Scientist: A tyrosine on a strand of Cas2, the bacterial CRISPR-associated endoribonuclease, meets both a helix and a strand of this 90-residue minibinder.

The target sequence is: MIVLITYDITEPKRLTALHHFLKEFGLNTQKSVFECDIDEAGIRKIRTYCRDHLDIATDSVRIYKICSRCINKVILSGLGLKVTQLEYRII

The starting binder is: PSPLDRRLKVLINKLGQAAMEAEPGSPEMRRRLAAILRAAARFARRSRRKGADPEEIAYFERFTERLAELVLAGFVEPIQINPPPKIRLN

Computed backbone of the complex, before any changes:
């Protein structure tokens, strides 16, 4: 499934660590938002990472699932989302 | 991060909140999306006047518009990621 991940991390070391962790799941194109194609196991890994490494009082991470069964390739190409067949056509 | 990158994050969160709080295709959803898109257009115009990278502006505009279309259609599902409280079984 395609997800968008936004985050607000107050400490630079935690931000850097989170950024490195998220890169294992997808390509961040130097935007403040991660786009990736992951499964429910990937989402669980992200939840666990946030639980273990982030500060609940100050940090936030949000995930927006894009319904994969409702998406056609024309729509995906316009978002710049990473999809294996569309990765080479994205902006 | 650029001002456009920071603004894009804000707009994505507003679009996600609209998806959480309003029914797809409803009048409330349409009002929220219209306000968000107007704010994005104003920011893009301001960024052009300030000489921001045209390709970055085009990406910002296309991303915002496309995501709004997906939200309106009901194709976006927000997942709240919060660290759970550390409650022991004791």
């Amino acid at each position: 499934m395609i997800v968008l991940i936004t985050y607000d991390i107050t400490e630079p070391k935690r931000l850097t660590a989170l950024h490195h962790f998220l890169k294992e799941f997808g390509l961040n194109t130097q935007k403040s938002v991660f786009e990736c194609d992951i499964d429910e196991a990937g989402i669980r890994k992200i939840r666990t990472y946030c639980r273990d490494h982030l500060d609940i009082a100050t940090d936030s991470v949000r995930i927006y699932k894009i319904c994969s069964r409702c998406i056609n390739k024309v729509i995906l190409s316009g978002l710049g989302l990473k999809v294996t067949q569309l990765e080479y056509r994205i902006i | 991060p650029s001002p456009l990158d920071r603004r894009l994050k804000v707009l994505i969160n507003k679009l996600g909140q609209a998806a959480m709080e309003a029914e797809p295709g409803s009048p409330e959803m349409r009002r929220r999306l219209a306000a968000i898109l107007r704010a994005a257009a104003r920011f893009a115009r301001r960024s052009r006047r300030k000489g921001a990278d045209p390709e970055e502006i085009a990406y910002f505009e296309r991303f915002t518009e496309r995501l709004a279309e997906l939200v309106l259609a009901g194709f976006v599902e927000p997942i709240q990621i919060n660290p759970p409280p550390k409650i022991r079984l004791n």

How do they fit together?

Colleague: All the structures and outcomes here are computed predictions, not measurements. The binder's first and third helices lie against the target's sheet, around Leu4, Thr6 and that tyrosine, Tyr64. A binder strand pairs with the backbone of target Ile63 and Lys65. Each trial makes one swap in the baseline, the best design so far.

Scientist: Does swapping binder Leu67 to Gln weaken or strengthen the association?

Colleague: It weakens it greatly in the prediction. Leu67, in the third helix, rests against target Leu4. With Gln there is no reliable pose to inspect, but a polar amide probably suits that greasy spot poorly. The baseline stands.

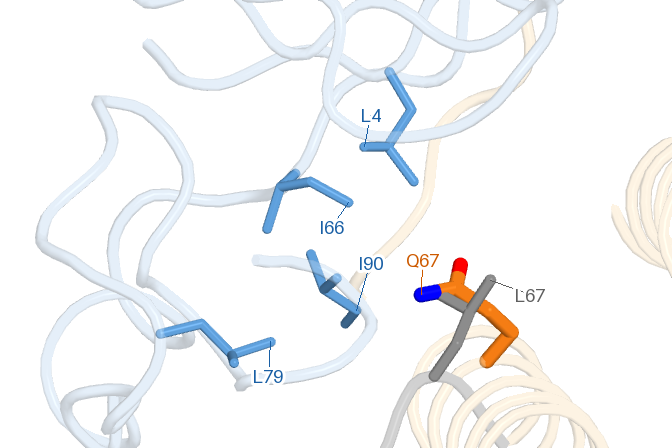
Binder Leu67 to Gln, with the old side chain gray, the new one orange, and target Leu4, Ile66, Leu79 and Ile90 blue. Dashes in these pictures mark polar contacts in a single prediction; some don't hold up in repeat predictions, and the text doesn't count them.

Scientist: How does Leu67 to Phe fare against the baseline?

Colleague: It fares better in the model and is carried forward. Phe keeps target Leu4 and also reaches Tyr64. The pose shifts, and binder Gln17 gains a hydrogen bond to target Arg62, while binder Ile12 leaves target Thr6. Taken with Gln, this suggests the position favors a nonpolar side chain big enough to span Leu4 and Tyr64.

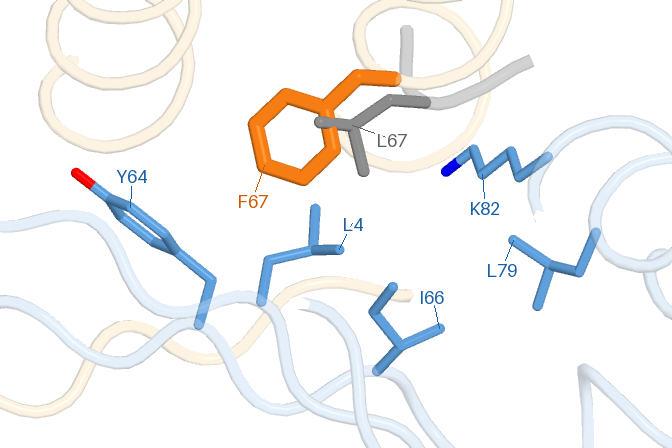
Binder Leu67 to Phe, with target Leu4, Tyr64, Ile66, Leu79 and Lys82.

Scientist: Suppose binder Asn82 goes to Gly. Is that an upgrade?

Colleague: Yes, a large predicted upgrade, and it joins the baseline. In the loop after the strand, Asn touches target Ile56 and hydrogen-bonds to the backbone of Asp59, whereas Gly only grazes them. As the pose shifts, binder Gln80 gains hydrogen bonds to target Ser60, Arg62 and the Val61 backbone, though some packing on target Ile63 and Ile75 goes. Glycine's backbone freedom may let the neighboring strand settle more favorably.

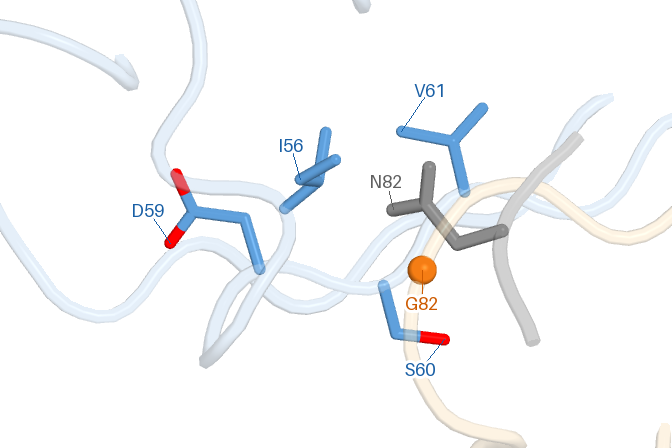
Binder Asn82 to Gly, with target Ile56, Asp59, Ser60 and Val61.

Scientist: Does binder Pro78 to Val weaken or strengthen binding?

Colleague: It strengthens predicted binding, so Val is kept. Pro lies against target Tyr64, while Val contacts both Tyr64 and Arg62. Valine's branching near the backbone also suits a strand, where proline tends to be awkward, so both packing and backbone shape may contribute.

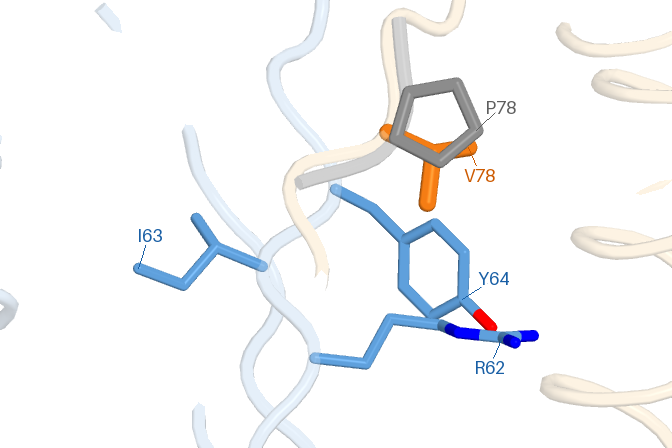
Binder Pro78 to Val, with target Arg62, Ile63 and Tyr64.

Scientist: How does binder Arg66 to Gly compare?

Colleague: About equally in the prediction, so Arg stays. Neither residue holds a lasting target contact from this third-helix position. The pose moves and binder Gln80 stops packing against target Arg62, with little apparent consequence.

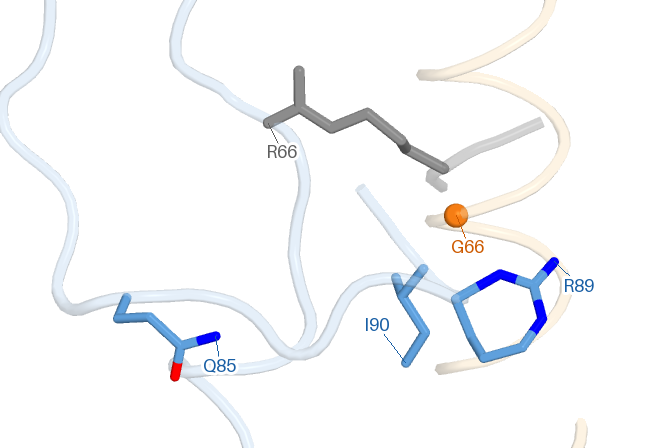
Binder Arg66 to Gly, with target Gln85, Arg89 and Ile90.

Scientist: Would binder Glu65 to Ser, next door, be an upgrade?

Colleague: No, the model calls it a wash, and Glu remains. The pose changes, but neither side chain consistently engages the target, which may be why losing the charge matters so little.

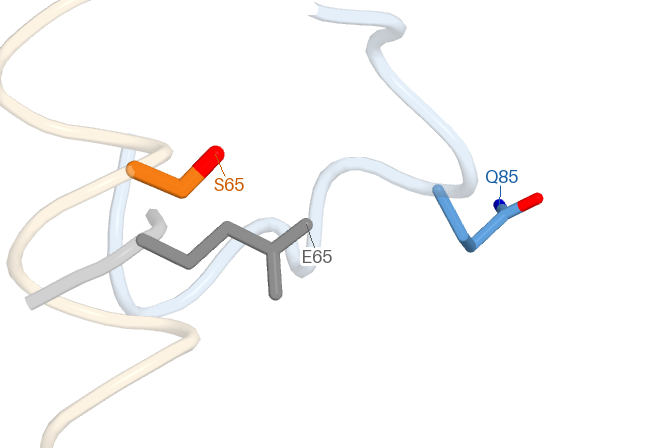
Binder Glu65 to Ser, with target Gln85.

Scientist: Does binder Leu15 to Met loosen or tighten the association?

Colleague: It is predicted to do neither. This exchanges similar nonpolar residues in the first helix, and neither stays in touch with the target. The baseline is unchanged.

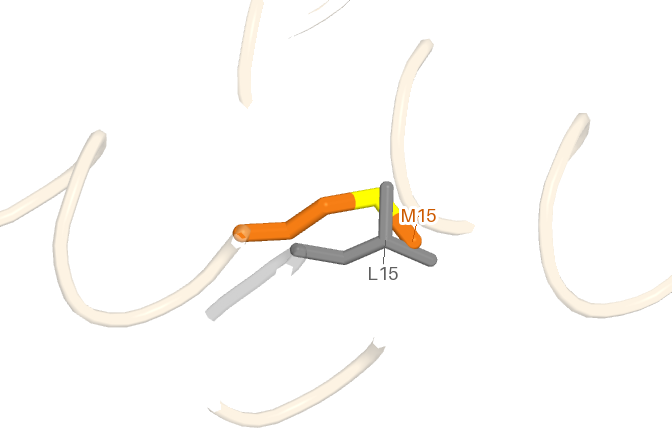
Binder Leu15 to Met, with no target residue close enough to be drawn.

Scientist: How does binder Asp5 to Glu fare?

Colleague: Worse in the prediction, so Asp stays. Near the start of the first helix, Asp nestles against target Lys31 and Ser32, hydrogen-bonding to the serine's side chain and backbone. Glu loses those contacts and leans on target Gln30 in a shifted pose. The charge is the same, so the extra carbon probably spoils the hydrogen-bond geometry.

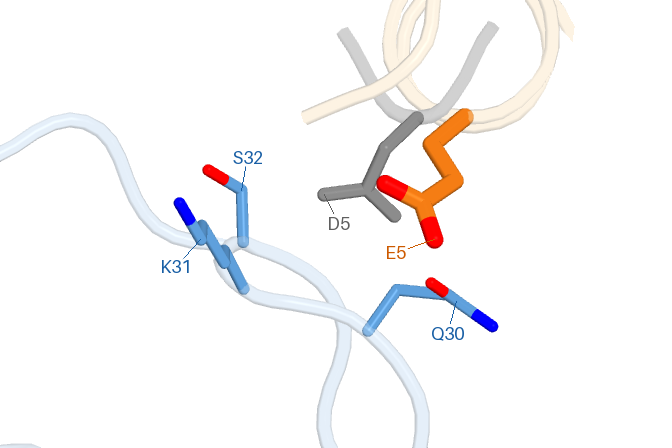
Binder Asp5 to Glu, with target Gln30, Lys31 and Ser32.

Scientist: Suppose someone swaps binder Ile12 to Trp. An upgrade?

Colleague: No, a large predicted downgrade, and it is dropped. Ile, in the first helix, sits against target Val33 and Tyr64. Trp keeps both, adds Leu4 and Thr6, and hydrogen-bonds to Tyr64. But the pose shifts, and binder Lys9 loses its salt bridge to target Asp8 and its packing on Thr6 and Ser32. The bulky ring seems to gain contacts at the expense of more valuable ones nearby.

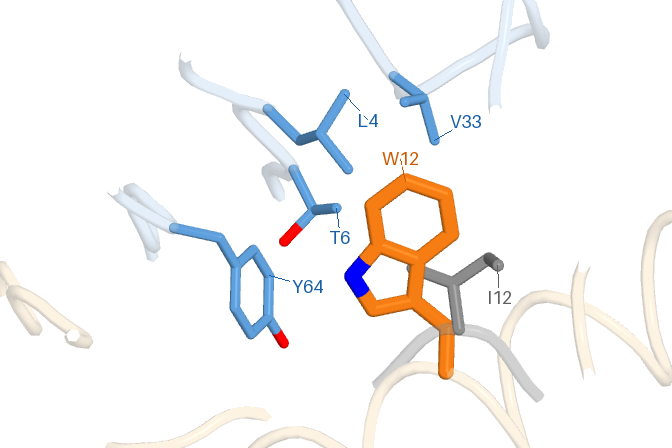
Binder Ile12 to Trp, with target Leu4, Thr6, Val33 and Tyr64.

Scientist: Does binder Leu70 to Met weaken or strengthen binding?

Colleague: Neither, as modelled, and Leu stays. From the third helix, Leu touches target Ile66 and Ile71, while Met retains only Ile66. Keeping a nonpolar contact there may be enough.

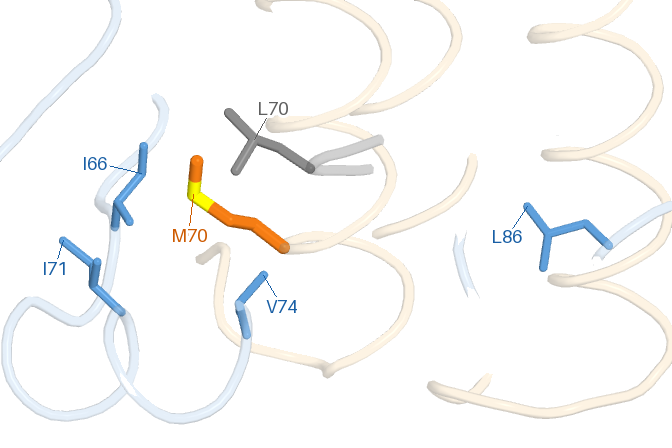
Binder Leu70 to Met, with target Ile66, Ile71, Val74 and Leu86.

Scientist: How does binder Pro83 to Arg compare with the baseline?

Colleague: Predicted binding is about equal, so Pro remains. This loop residue lies along target Ala57, Thr58 and Asp59, and its backbone hydrogen-bonds to Ser60. Arg keeps most of that, trading the Asp59 packing for a hydrogen bond between backbones. Reliance on the backbone could explain the tolerance.

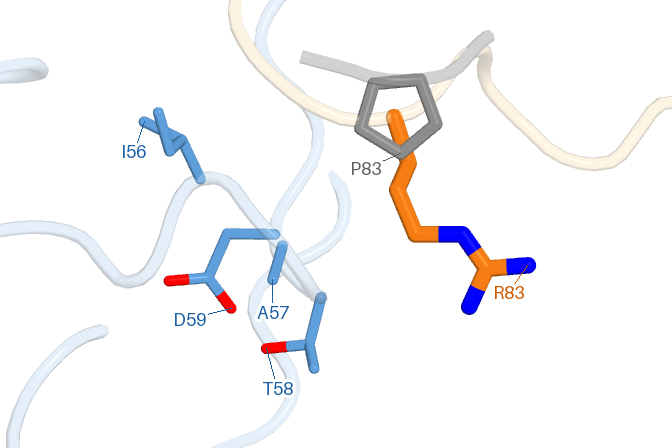
Binder Pro83 to Arg, with target Ile56, Ala57, Thr58 and Asp59.

Scientist: Would binder Val78 to Met be an upgrade?

Colleague: No, a computed downgrade, so Val holds its place. Both contact target Arg62 and Tyr64. With Met, binder Glu77 stops packing against target Lys65, although the third helix picks up contacts elsewhere. The contacts give no clear explanation, but Val outranking both Pro and Met fits its strong preference for strands.

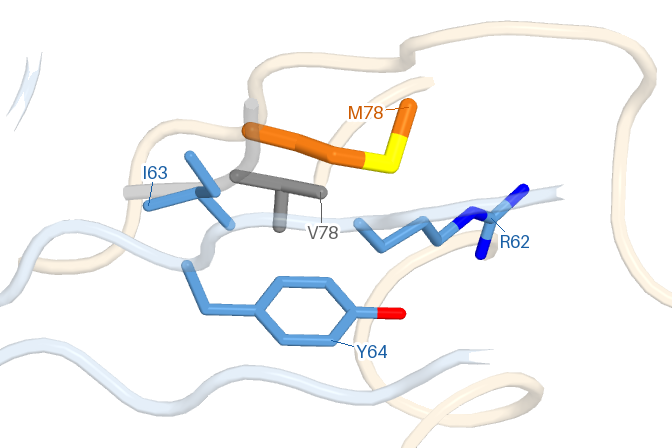
Binder Val78 to Met, with target Arg62, Ile63 and Tyr64.

Scientist: Does binder Phe63 to Trp weaken or strengthen the association?

Colleague: It does neither in the model, and Phe stays. Phe, in the third helix, covers target Leu4 and Val33. Trp keeps Leu4, exchanges Val33 for Glu35 and Ile66, and hydrogen-bonds to Glu35, as binder Tyr59 now does too. Meanwhile binder Phe75 loses its backbone bond to target Cys67. The gains and losses may cancel.

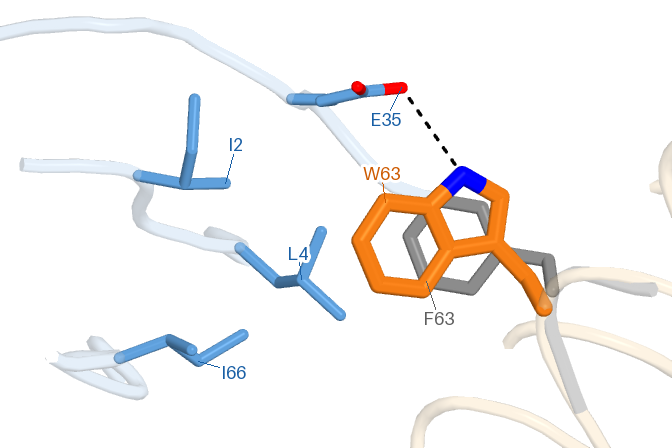
Binder Phe63 to Trp, with the old binder laid onto the new pose beside target Ile2, Leu4, Glu35 and Ile66.

Scientist: How does binder Arg88 to Asp fare?

Colleague: About equally by prediction, so it isn't adopted. The charge reverses in the binder's tail, where neither residue has a stable target contact. The shifted pose brings binder Phe63 and Arg66 against target Leu79, without evident benefit.

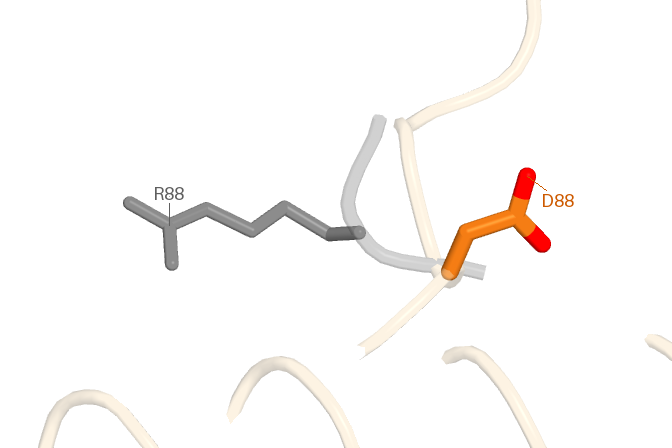
Binder Arg88 to Asp, with the old binder laid onto the new pose and no target residue near enough to draw.

Scientist: Suppose binder Lys9 goes to Leu. Would that help binding?

Colleague: No, it is a predicted downgrade, and Lys is retained. Both residues reach from the first helix to target Thr6 and Ser32, but only Lys hydrogen-bonds to the Tyr7 backbone and forms a salt bridge with Asp8. A new salt bridge from binder Asp5 to target Lys31 apparently can't make up for those polar links.

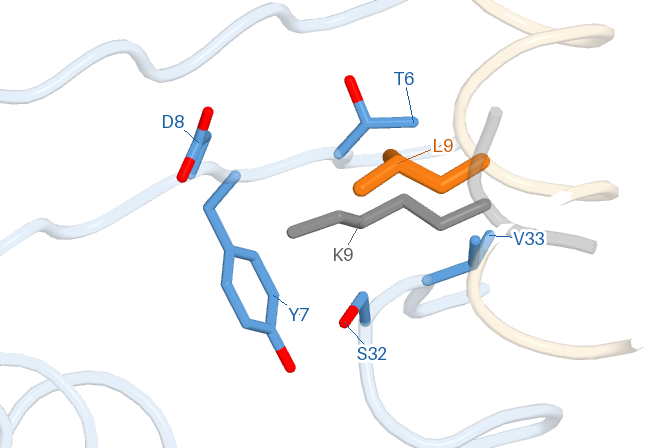
Binder Lys9 to Leu, with target Thr6, Tyr7, Asp8, Ser32 and Val33.

Scientist: Does binder Phe75 to Tyr weaken or strengthen the interaction?

Colleague: Neither, in the prediction, so Phe remains. In the loop before the strand, both make a backbone hydrogen bond with target Cys67 and rest on Cys70. Tyr gives up target Val74, and binder Phe63 leaves target Val33. The added hydroxyl finds no evident target partner.

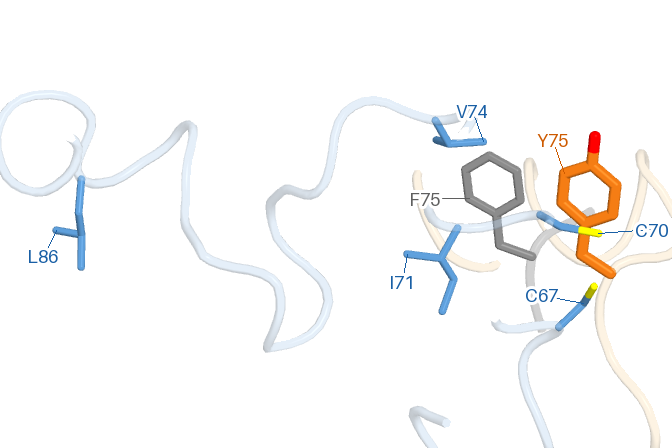
Binder Phe75 to Tyr, with target Cys67, Cys70, Ile71, Val74 and Leu86.

Scientist: How does binder Gln17 to Asp compare?

Colleague: It comes out about level in the model, and Gln stays. The hydrogen bond from this first-helix position to target Arg62 becomes a salt bridge. Binder Ile12 gains a backbone hydrogen bond to target Tyr64, while binder Gln80 loses its packing on that arginine. Either polar partner seems to serve.

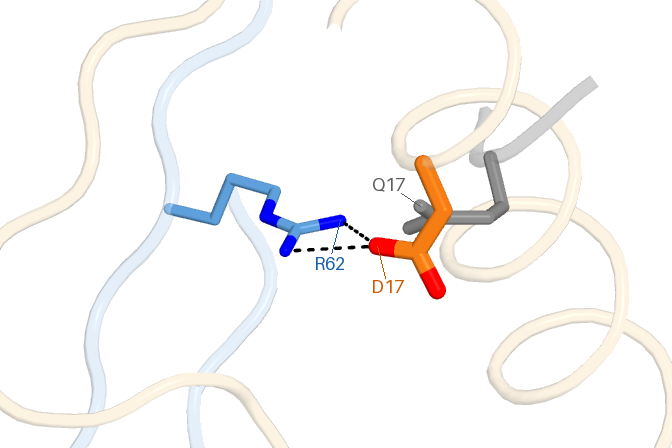
Binder Gln17 to Asp, with target Arg62.

Scientist: Would binder Pro1 to Thr be an upgrade?

Colleague: No, more of a wash as computed, leaving the baseline alone. The pose shifts, but either residue at the chain's tip only brushes target Ser32, so there is probably little to gain or lose.

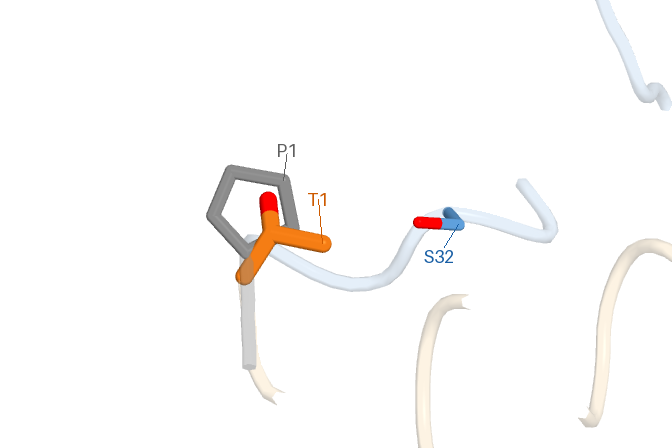
Binder Pro1 to Thr, with target Ser32.

Scientist: Does binder Ile81 to Met weaken or strengthen the association?

Colleague: It is expected to do neither, and Ile stays. Both strand residues fit against target Arg47, Cys50 and Val61 and pair with the Val61 backbone. Met also reaches target Ile63 in a shifted pose, but the shared contacts appear sufficient.

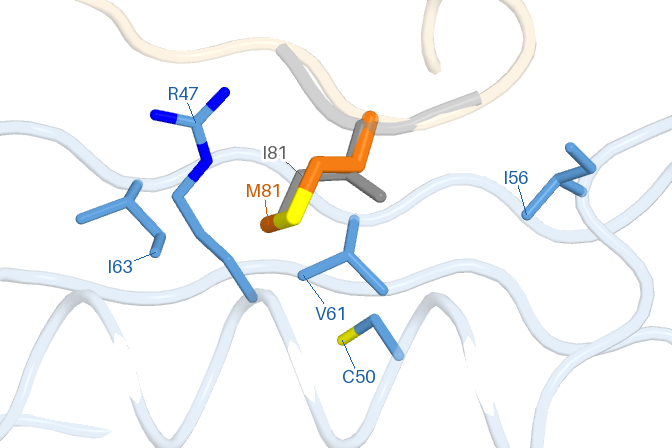
Binder Ile81 to Met, with target Arg47, Cys50, Ile56, Val61 and Ile63.

Scientist: Which design is best overall?

Colleague: The one carrying Leu67 to Phe, Asn82 to Gly and Pro78 to Val. Its predicted binding is far better than the start's, and its interface is modelled with confidence.

Its sequence is: PSPLDRRLKVLINKLGQAAMEAEPGSPEMRRRLAAILRAAARFARRSRRKGADPEEIAYFERFTERFAELVLAGFVEVIQIGPPPKIRLN

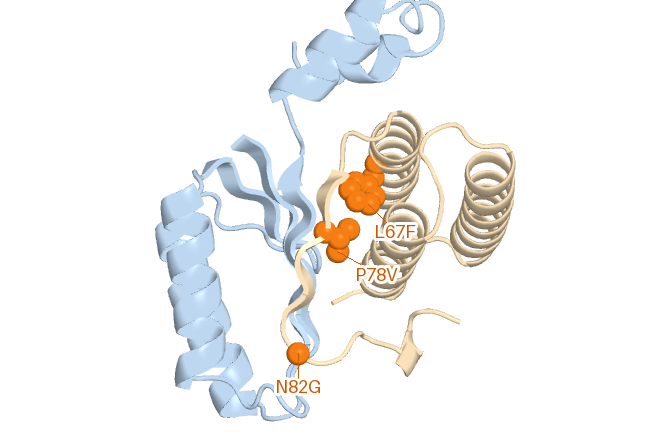
The whole final complex, with the target pale blue, the binder pale orange, and side chains that differ from the start as orange spheres.

Scientist: So what does this target want from a binder?

Colleague: The predictions favor a binder strand paired with the backbone of target Val61, Ile63 and Lys65. Along it, they prefer Val at binder position 78 and accept Ile or Met at 81. Just beyond, they favor Gly at 82, which may free binder Gln80 to make its hydrogen bonds.

Over the target's Leu4, Val33 and Tyr64, they favor nonpolar side chains of fitting size: Phe at binder position 67, Ile at 12, and either Phe or Trp at 63. Beside that patch, they favor precise polar contacts, with the short binder Asp5 at target Ser32 and the positive binder Lys9 at target Asp8.

They argue against polar Gln at binder position 67, bulky Trp at 12, longer Glu at 5, uncharged Leu at 9, and Pro or Met at 78. Swaps at positions with little target contact make little predicted difference, and a side chain's added contacts need weighing against what its neighbors lose.